# Nanobody variants against a Halomonas elongata protein

The target is the carboxypeptidase regulatory-like domain-containing protein of Halomonas elongata.

Target sequence: MPRQVDFPEAEYAALEKTGNAALSGRLTLDTASGTVVGGGETISVAPVTTYSAEAAEQALAGRAVERADPRARAYTHTTRTDGNGYFMLRGLPSGNFYVSGSLVDPTSGQRRVIIHEVGLRDGQHREIQLNR

Starting nanobody, numbered sequentially along the chain like the target: QVQLQESGGGLVQPGGSLRLSCSASGSDVIFGRMGWYRQALGKQRELVANISIDGITNYIDSVKGRFTISRDNAKNMVYLQMNSLKPEDTAVYFCNALVRSSSSTVSRLVYWGQGTQVTVSS

In silico complex, binder last:
């Protein structure tokens, strides 16, 4: 799906790309057969904006999302979960973020997208359960 | 149905102050990030300030130190205190919100108010 929201220069210019906050957590999915752990999966942390909100909406609707403008990608932090689904990201600025991951539901074979909205204050370390 | 309604606009002399309010309402929704944008005549709408549900704020450079955004989550209100107003602050000011249903973990639905006029002139 092509993007309907143009890149909002002023909204991103008001944000910092890096800082002293940290986020950790675990990626899991609840299925009919029990909880599945998302090991070896990519975790993405992107600031909440009118631009990223469109991507989040499309992803949660199960739609392919057009690759973000390079200027928006410059504000996105990524990591991978370990074999037990745990992840850690340091160097995050204060702000409000979409925290995303995905994993395959073995009962259906479908890749399920998980997105949580998380606020971080400067210097804060938050631990979350990234689950669905 | 989600509604955002602005108030508090008006005519003020340079150096003056105004306080804008935005009342947010809706059934079975949570208001996430909220903010203020402005649109001057003949210009595109631009961000002024925003604030997360947890109170984390961002401001564009031209208003830092003069404007303060705040919110009252219990009343679903967002405010913009505008001090030391300048003629270039003249614009229609719009409330904005990213909204989610109470069953969702992600505020992603974008809503706008109708706007309130702020005019700074002698």
């Amino acid at each position: 799906m092509p993007r309907q929201v143009d890149f909002p220069e002023a909204e991103y210019a008001a944000l910092e790309k890096t800082g002293n906050a940290a986020l950790s957590g675990r990626l899991t999915l609840d299925t009919a057969s029990g909880t599945v752990v998302g090991g070896g999966e990519t975790i993405s942390v992107a600031p909440v904006t009118t631009y990223s909100a469109e991507a989040a909406e499309q992803a949660l609707a199960g739609r392919a999302v057009e690759r973000a403008d390079p200027r928006a990608r410059a504000y996105t932090h990524t990591t991978r979960t370990d074999g037990n689904g745990y992840f850690m990201l340091r160097g995050l600025p204060s702000g409000n973020f979409y925290v995303s991951g995905s994993l395959v539901d073995p009962t259906s074979g479908q890749r399920r997208v998980i997105i949580h909205e998380v606020g971080l204050r400067d210097g804060q370390h938050r631990e979350i359960q990234l689950n669905r | 149905q989600v509604q955002l309604q602005e108030s508090g606009g008006g005519l003020v002399q340079p150096g003056g102050s105004l306080r804008l309010s935005c009342s947010a309402s809706g059934s079975d929704v949570i208001f996430g990030r909220m903010g203020w944008y402005r649109q001057a005549l003949g210009k595109q709408r631009e961000l002024v300030a925003n604030i997360s549900i947890d109170g984390i704020t961002n401001y564009i450079d031209s208003v830092k130190g003069r404007f303060t955004i705040s919110r009252d989550n219990a009343k679903n209100m967002v405010y913009l205190q505008m001090n030391s107003l300048k003629p270039e602050d003249t614009a229609v000011y719009f409330c904005n919100a990213l909204v989610r249903s109470s069953s969702s973990t992600v505020s992603r639905l974008v809503y706008w108010g109708q706007g309130t006029q702020v005019t700074v002139s002698s």

All structures and effects described here are computed predictions, and none is confirmed by experiment.

## Contacts from the three CDR loops

The first variant is R33->L, in CDR1, where the binder's arginine forms a salt bridge with target E11. Predicted binding after this replacement improves, and the variant becomes the baseline. L33 gives up the charge pair and rests against V48 in a target loop. Nonpolar contact may be worth more here than a salt bridge that competes with water.

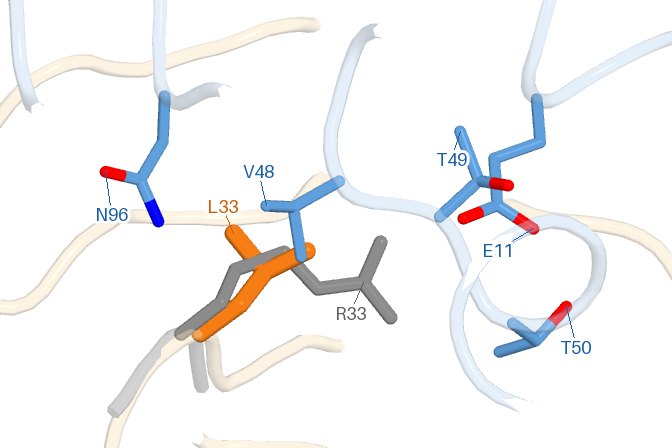
R33->L near target E11, V48 and T49, with the old side chain in gray, the new one in orange and target residues in blue. Here and below, any dashes link polar atoms that lie close in one sampled model; the text goes by what most predictions agree on, which may be fewer bonds.

R108->F alters a CDR3 arginine that lies along the target's helical residues A56, E57 and L60 and forms a salt bridge with E57. The computed effect on binding, judged against the baseline, is about neutral, and R108 stays. The phenylalanine meets target A53, E57 and L60. Its broad ring plausibly makes up for the lost charge pair.

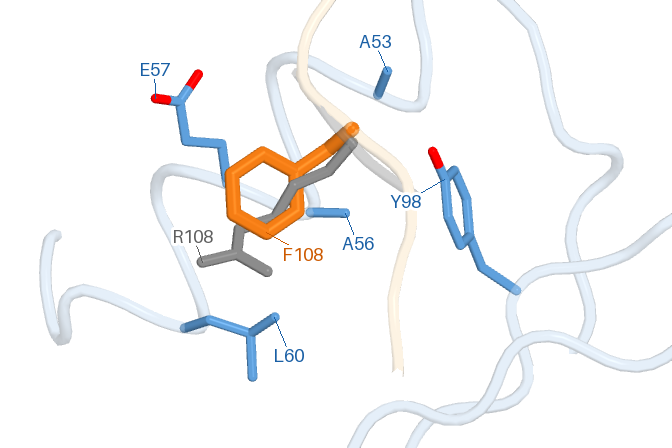
R108->F beside target A53, A56, E57 and L60.

I56->Q/R100->S changes a CDR2 isoleucine that sits against target G95, L120 and R121, and a CDR3 arginine with no lasting target contact. With this pair, the modelled association seems to improve, and both replacements enter the baseline. Q56 only grazes target S94, G95, L120 and R121, while S100 stays clear. Binder L109 gains contact with target E57, and binder S52 leaves target N96. A polar side chain may suit position 56, but this variant cannot divide the credit.

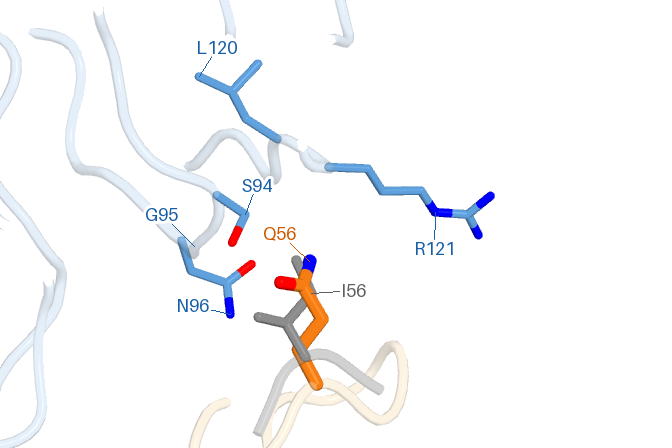
I56->Q near target S94, G95, L120 and R121.

## The helical face of the target

Y59->I/L98->D replaces a CDR2 tyrosine that brushes target A14 and a CDR3 leucine seated against target T50 and A53. The pair is predicted to underperform the baseline by a wide margin. No reliable binding geometry emerges. Burying a carboxylate against those small, uncharged residues would be costly, though the change at position 59 may also contribute.

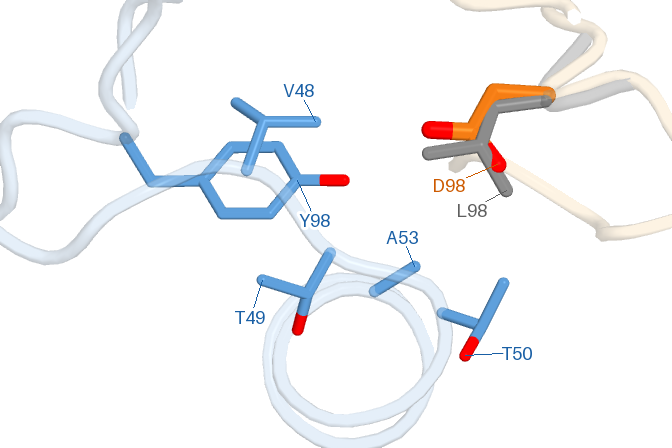
L98->D, laid onto the earlier design's pose, near target T50 and A53.

Y59->W/R108->Y again changes the binder tyrosine near target A14, along with the arginine that spans target A53, A56, E57 and L60. Modelled binding deteriorates sharply. The binder cannot be placed with confidence, so there are no contacts to interpret. Since phenylalanine is tolerated at 108, a ring there is unlikely to be the whole problem. The added hydroxyl and the bulky W59 are both possible causes.

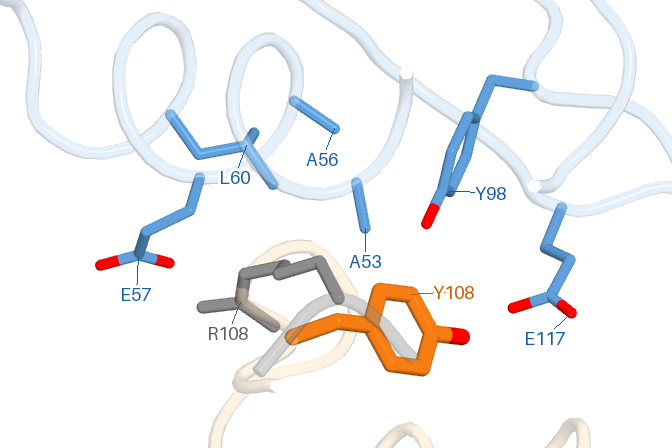
R108->Y, laid onto the earlier design's pose, near target A56, E57 and L60.

L98->M/R108->M puts methionine in place of the leucine on target T50 and A53 and of the arginine paired with target E57. The predicted effect on binding is a large reduction. M98 turns toward target V48, T49 and T50, and M108 keeps the arginine's neighbors without its salt bridge. Binder W112 reaches target T50, but binder L47 and V106 lose target A10 and L60, respectively. Together the flexible side chains may seat the binder less well.

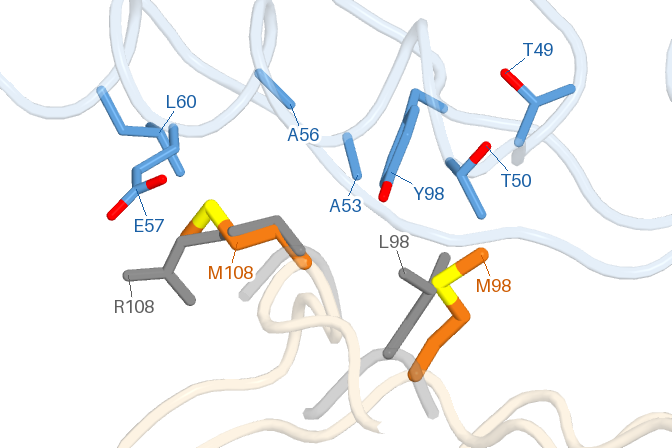
R108->M and L98->M near target T49, T50, A53, E57 and L60.

## CDR3 along the target's strands and helix

S107->I/L109->R changes a CDR3 serine that forms backbone hydrogen bonds with target strand residues Y98 and E117 and a further hydrogen bond with E117. It also replaces the leucine resting on target E57. The predicted association seems to deteriorate severely. No dependable arrangement of the complex is found. Isoleucine lacks the hydroxyl and may crowd the strands, although its effect cannot be separated from that of R109.

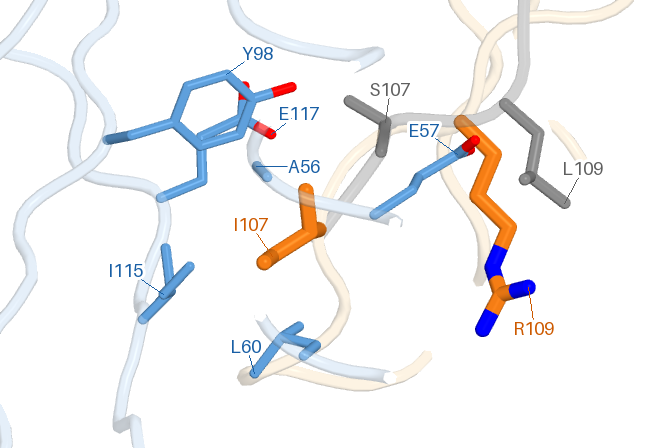
S107->I and L109->R near target E57, Y98 and E117.

S107->G alone removes the side chain from the serine bonded to target Y98 and E117. This variant is predicted to fall far short of the baseline. The backbone hydrogen bonds survive, but the additional bond to E117 disappears and binder V106 loses target L60. The hydroxyl therefore seems important, and glycine's flexibility may also loosen the loop.

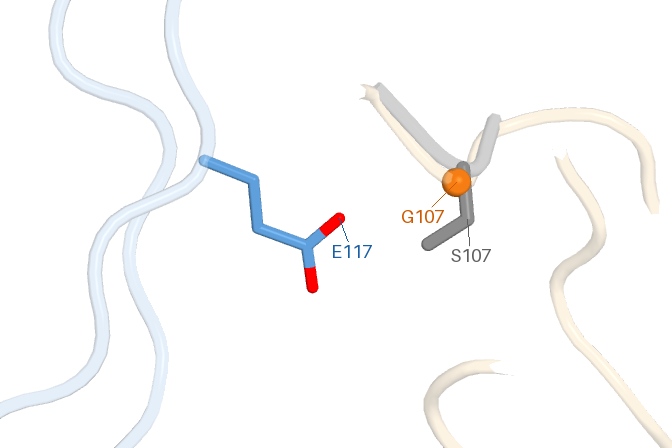
S107->G beside target E117.

V110->P replaces a CDR3 valine in contact with target T50. Computed binding improves, and the proline is carried into the baseline. P110 makes no persistent contact with the target. Binder N58 now meets target A14, while framework Y37 loses its hydrogen bond to target E11. These contacts do not readily explain the gain. Proline restricts the backbone and may hold CDR3 in a suitable shape.

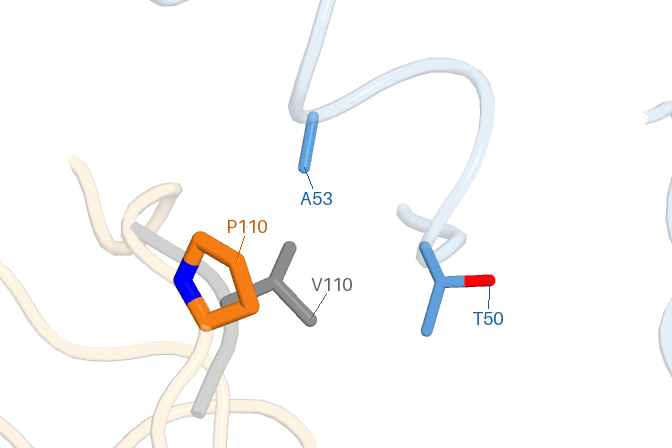
V110->P near target T50 and A53.

L98->F/R108->K enlarges the leucine touching target A53 and shortens the basic side chain that lies along the helix and pairs with target E57. Judged against the baseline, the expected effect on binding is a steep reduction. The placement of the binder is too uncertain to assign contacts. Keeping a positive charge at 108 is not enough in this combination, and the ring at 98 may be too large.

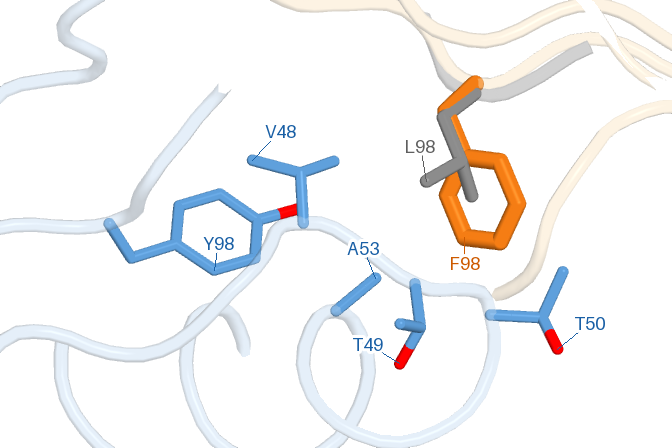
L98->F, laid onto the earlier design's pose, near target T50 and A53.

S107->T adds a methyl group to the serine that hydrogen-bonds with target Y98 and E117. With this replacement, the modelled association seems to weaken drastically. No credible docking is obtained, even though threonine retains a hydroxyl. Taken with the glycine result, this suggests that the site needs a hydroxyl and has little room for a branch next to the backbone.

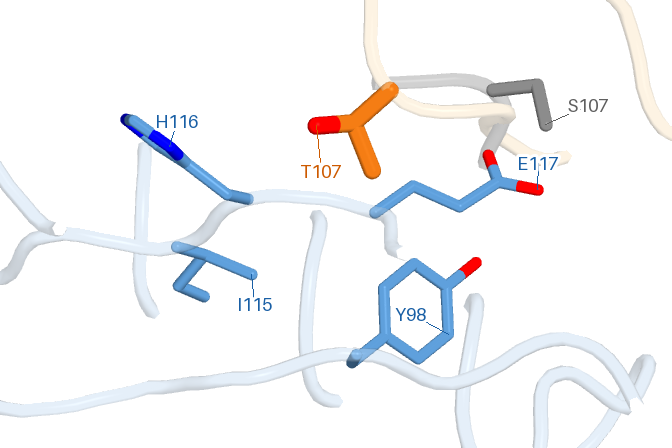
S107->T near target Y98, I115 and E117.

## CDR2 and the neighboring loops

S52->K replaces a CDR2 serine that, in the current baseline, hydrogen-bonds with target N96. The variant is predicted to underperform the baseline heavily. K52 finds no stable partner, and the binder shifts. Framework Y37 picks up target V5, E11 and T50, while binder L47, N58 and V106 lose target A10, A14 and L60, respectively. A long, charged side chain probably cannot fit where serine makes its short polar contact.

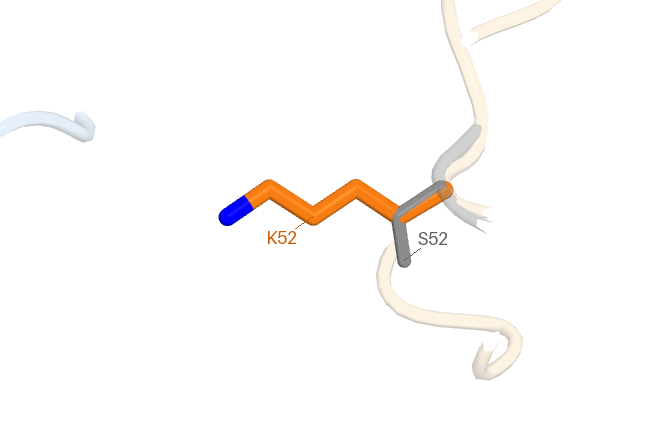
S52->K, with the old binder laid onto the new pose and no target residue close enough to be drawn.

I53->S/S100->K changes a CDR2 isoleucine that skims target N96 and a CDR3 serine with no regular partner. Predicted binding deteriorates greatly. S53 is out of contact, K100 only brushes target E117, and the binder moves. Framework Y37 and Q44 form hydrogen bonds with target T50 and the backbone of target R3, while binder L47 and S52 lose their partners. I53 may support the shape of CDR2, but the lysine could equally be responsible.

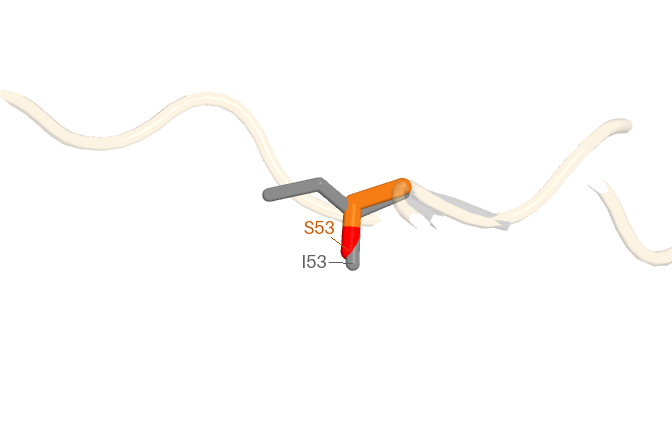
I53->S, with the old binder laid onto the new pose and no target residue close enough to be drawn.

L33->M/S107->L replaces the CDR1 leucine, now resting on target T49, and the serine bonded to target Y98 and E117. The computed effect on binding is a major reduction. M33 is disengaged, and L107 touches Y98 and E117 without the hydrogen bonds. The binder shifts, bringing its Y37 against target V5 and T50 and detaching its L47 and S52. Loss of the strand pairing fits the other results at 107, though M33 may add to it.

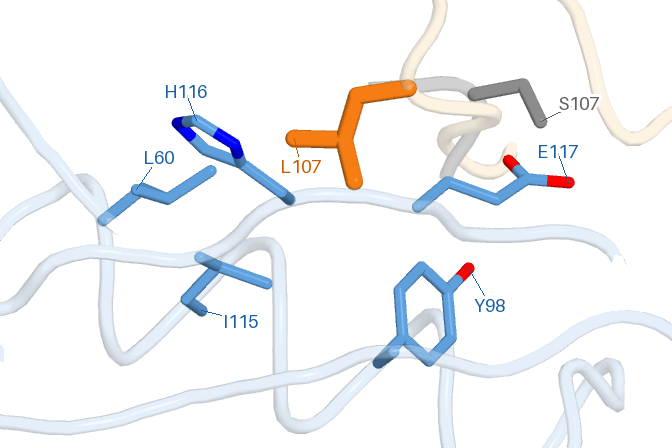
S107->L near target Y98, I115 and E117.

## Helix and strand contacts of CDR3 and CDR2

T105->N/R108->Q alters a CDR3 threonine at the fringe of target E117 and the arginine spanning target A53 to L60. The predicted association seems to deteriorate markedly. N105 remains peripheral, while Q108 retains only A53 and E57, without a salt bridge. New contacts, including a salt bridge from binder D54 to target R121, accompany losses at binder S52 and N58. Glutamine may fare poorly because it offers neither arginine's charge nor phenylalanine's nonpolar surface, but it is not tested alone.

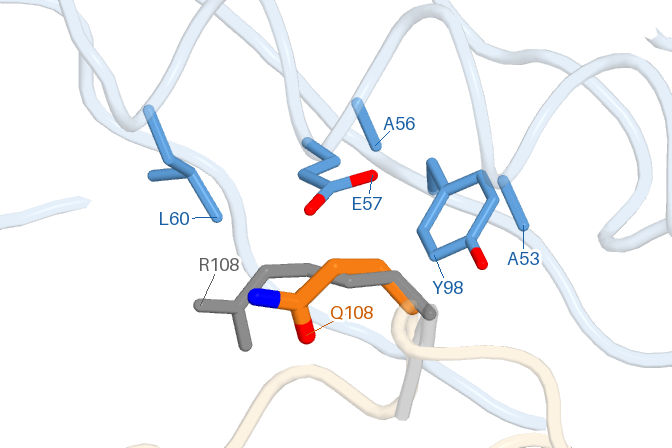
R108->Q near target A53, A56, E57 and L60.

Q56->I restores the starting residue where the binder's glutamine now hydrogen-bonds with the backbone of target G95. The reversion is predicted to underperform the baseline, so Q56 stays. Isoleucine still touches G95 but cannot form that bond, and binder S52 loses its bond to target N96. This isolates a benefit of glutamine in the present background, probably because its amide complements an exposed target backbone.

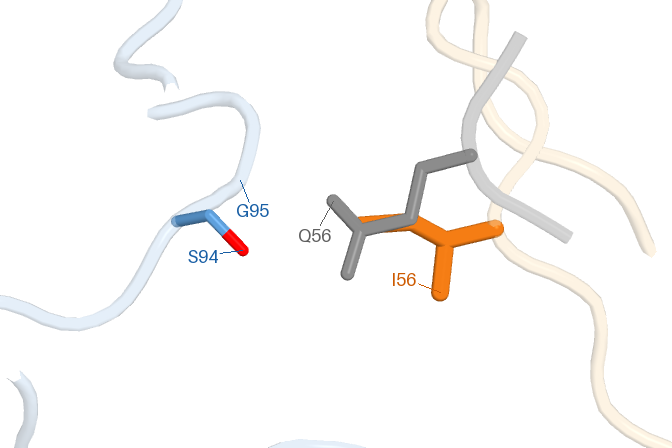
Q56->I near target S94 and G95.

L98->F, this time alone, replaces the binder leucine on target A53. Modelled binding deteriorates substantially. The ring spreads across target V48, T49, T50 and A53, but binder L47, S52 and N58 lose target A10, N96 and A14, respectively. The extra bulk appears to gain local contact at the expense of the wider fit. It could also be enough to account for the earlier L98->F/R108->K result.

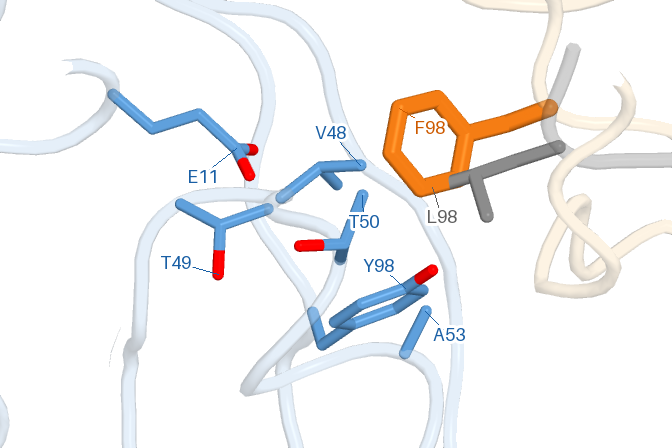
L98->F near target V48, T49, T50 and A53.

L98->W/V106->W enlarges both the leucine on target A53 and the CDR3 valine nestled among target L60, Y98 and I115. The predicted effect on binding, relative to the baseline, is a very large reduction. The binder adopts a different orientation in which neither tryptophan holds a consistent target contact. Either ring could be too big for its original site.

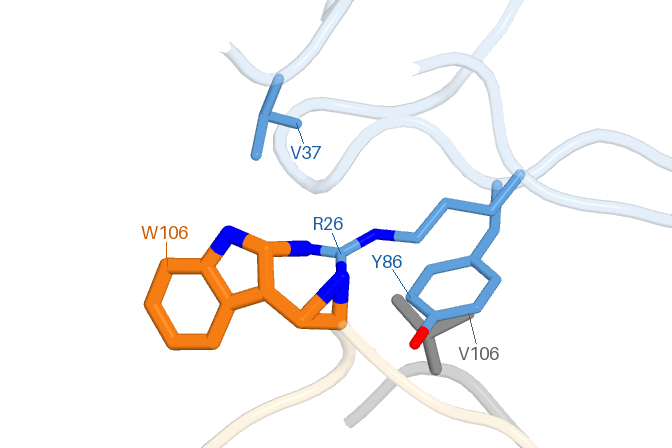
V106->W, with the old binder laid onto the new pose, near target R26, V37 and Y86.

## The interface as a whole

The best design carries R33->L/I56->Q/R100->S/V110->P. It is predicted to bind far better than the starting nanobody, with a confidently modelled interface.

Final sequence: QVQLQESGGGLVQPGGSLRLSCSASGSDVIFGLMGWYRQALGKQRELVANISIDGQTNYIDSVKGRFTISRDNAKNMVYLQMNSLKPEDTAVYFCNALVSSSSSTVSRLPYWGQGTQVTVSS

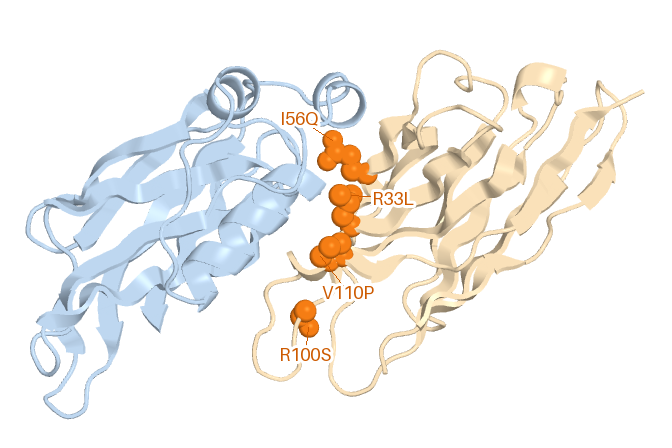
The final complex, with the target in pale blue, the binder in pale orange and side chains that differ from the start as orange spheres.

The predictions favor a closely fitted CDR3. Binder position 107 prefers serine, small and able to hydrogen-bond with target E117 while its backbone pairs with the target strands. Compact nonpolar residues flank this contact, with V106 against target L60, Y98 and I115, and L98 against target A53. Position 108 suits arginine, which covers the helix and pairs with target E57, though phenylalanine does about as well. Proline is favored at 110, possibly for loop shape.

Outside CDR3, the predictions favor leucine at binder position 33 near target V48 and T49, a small polar S52 facing target N96, and Q56 bonding to the backbone of target G95. Binder L47 and N58, never varied, extend the interface to target A10, E11 and A14. The separate value of S100 remains unknown.

The predictions argue against removing or branching the side chain at 107, placing lysine at 52, and adding aromatic bulk at 98. New local contacts are a poor trade when they displace the binder from the rest of this surface.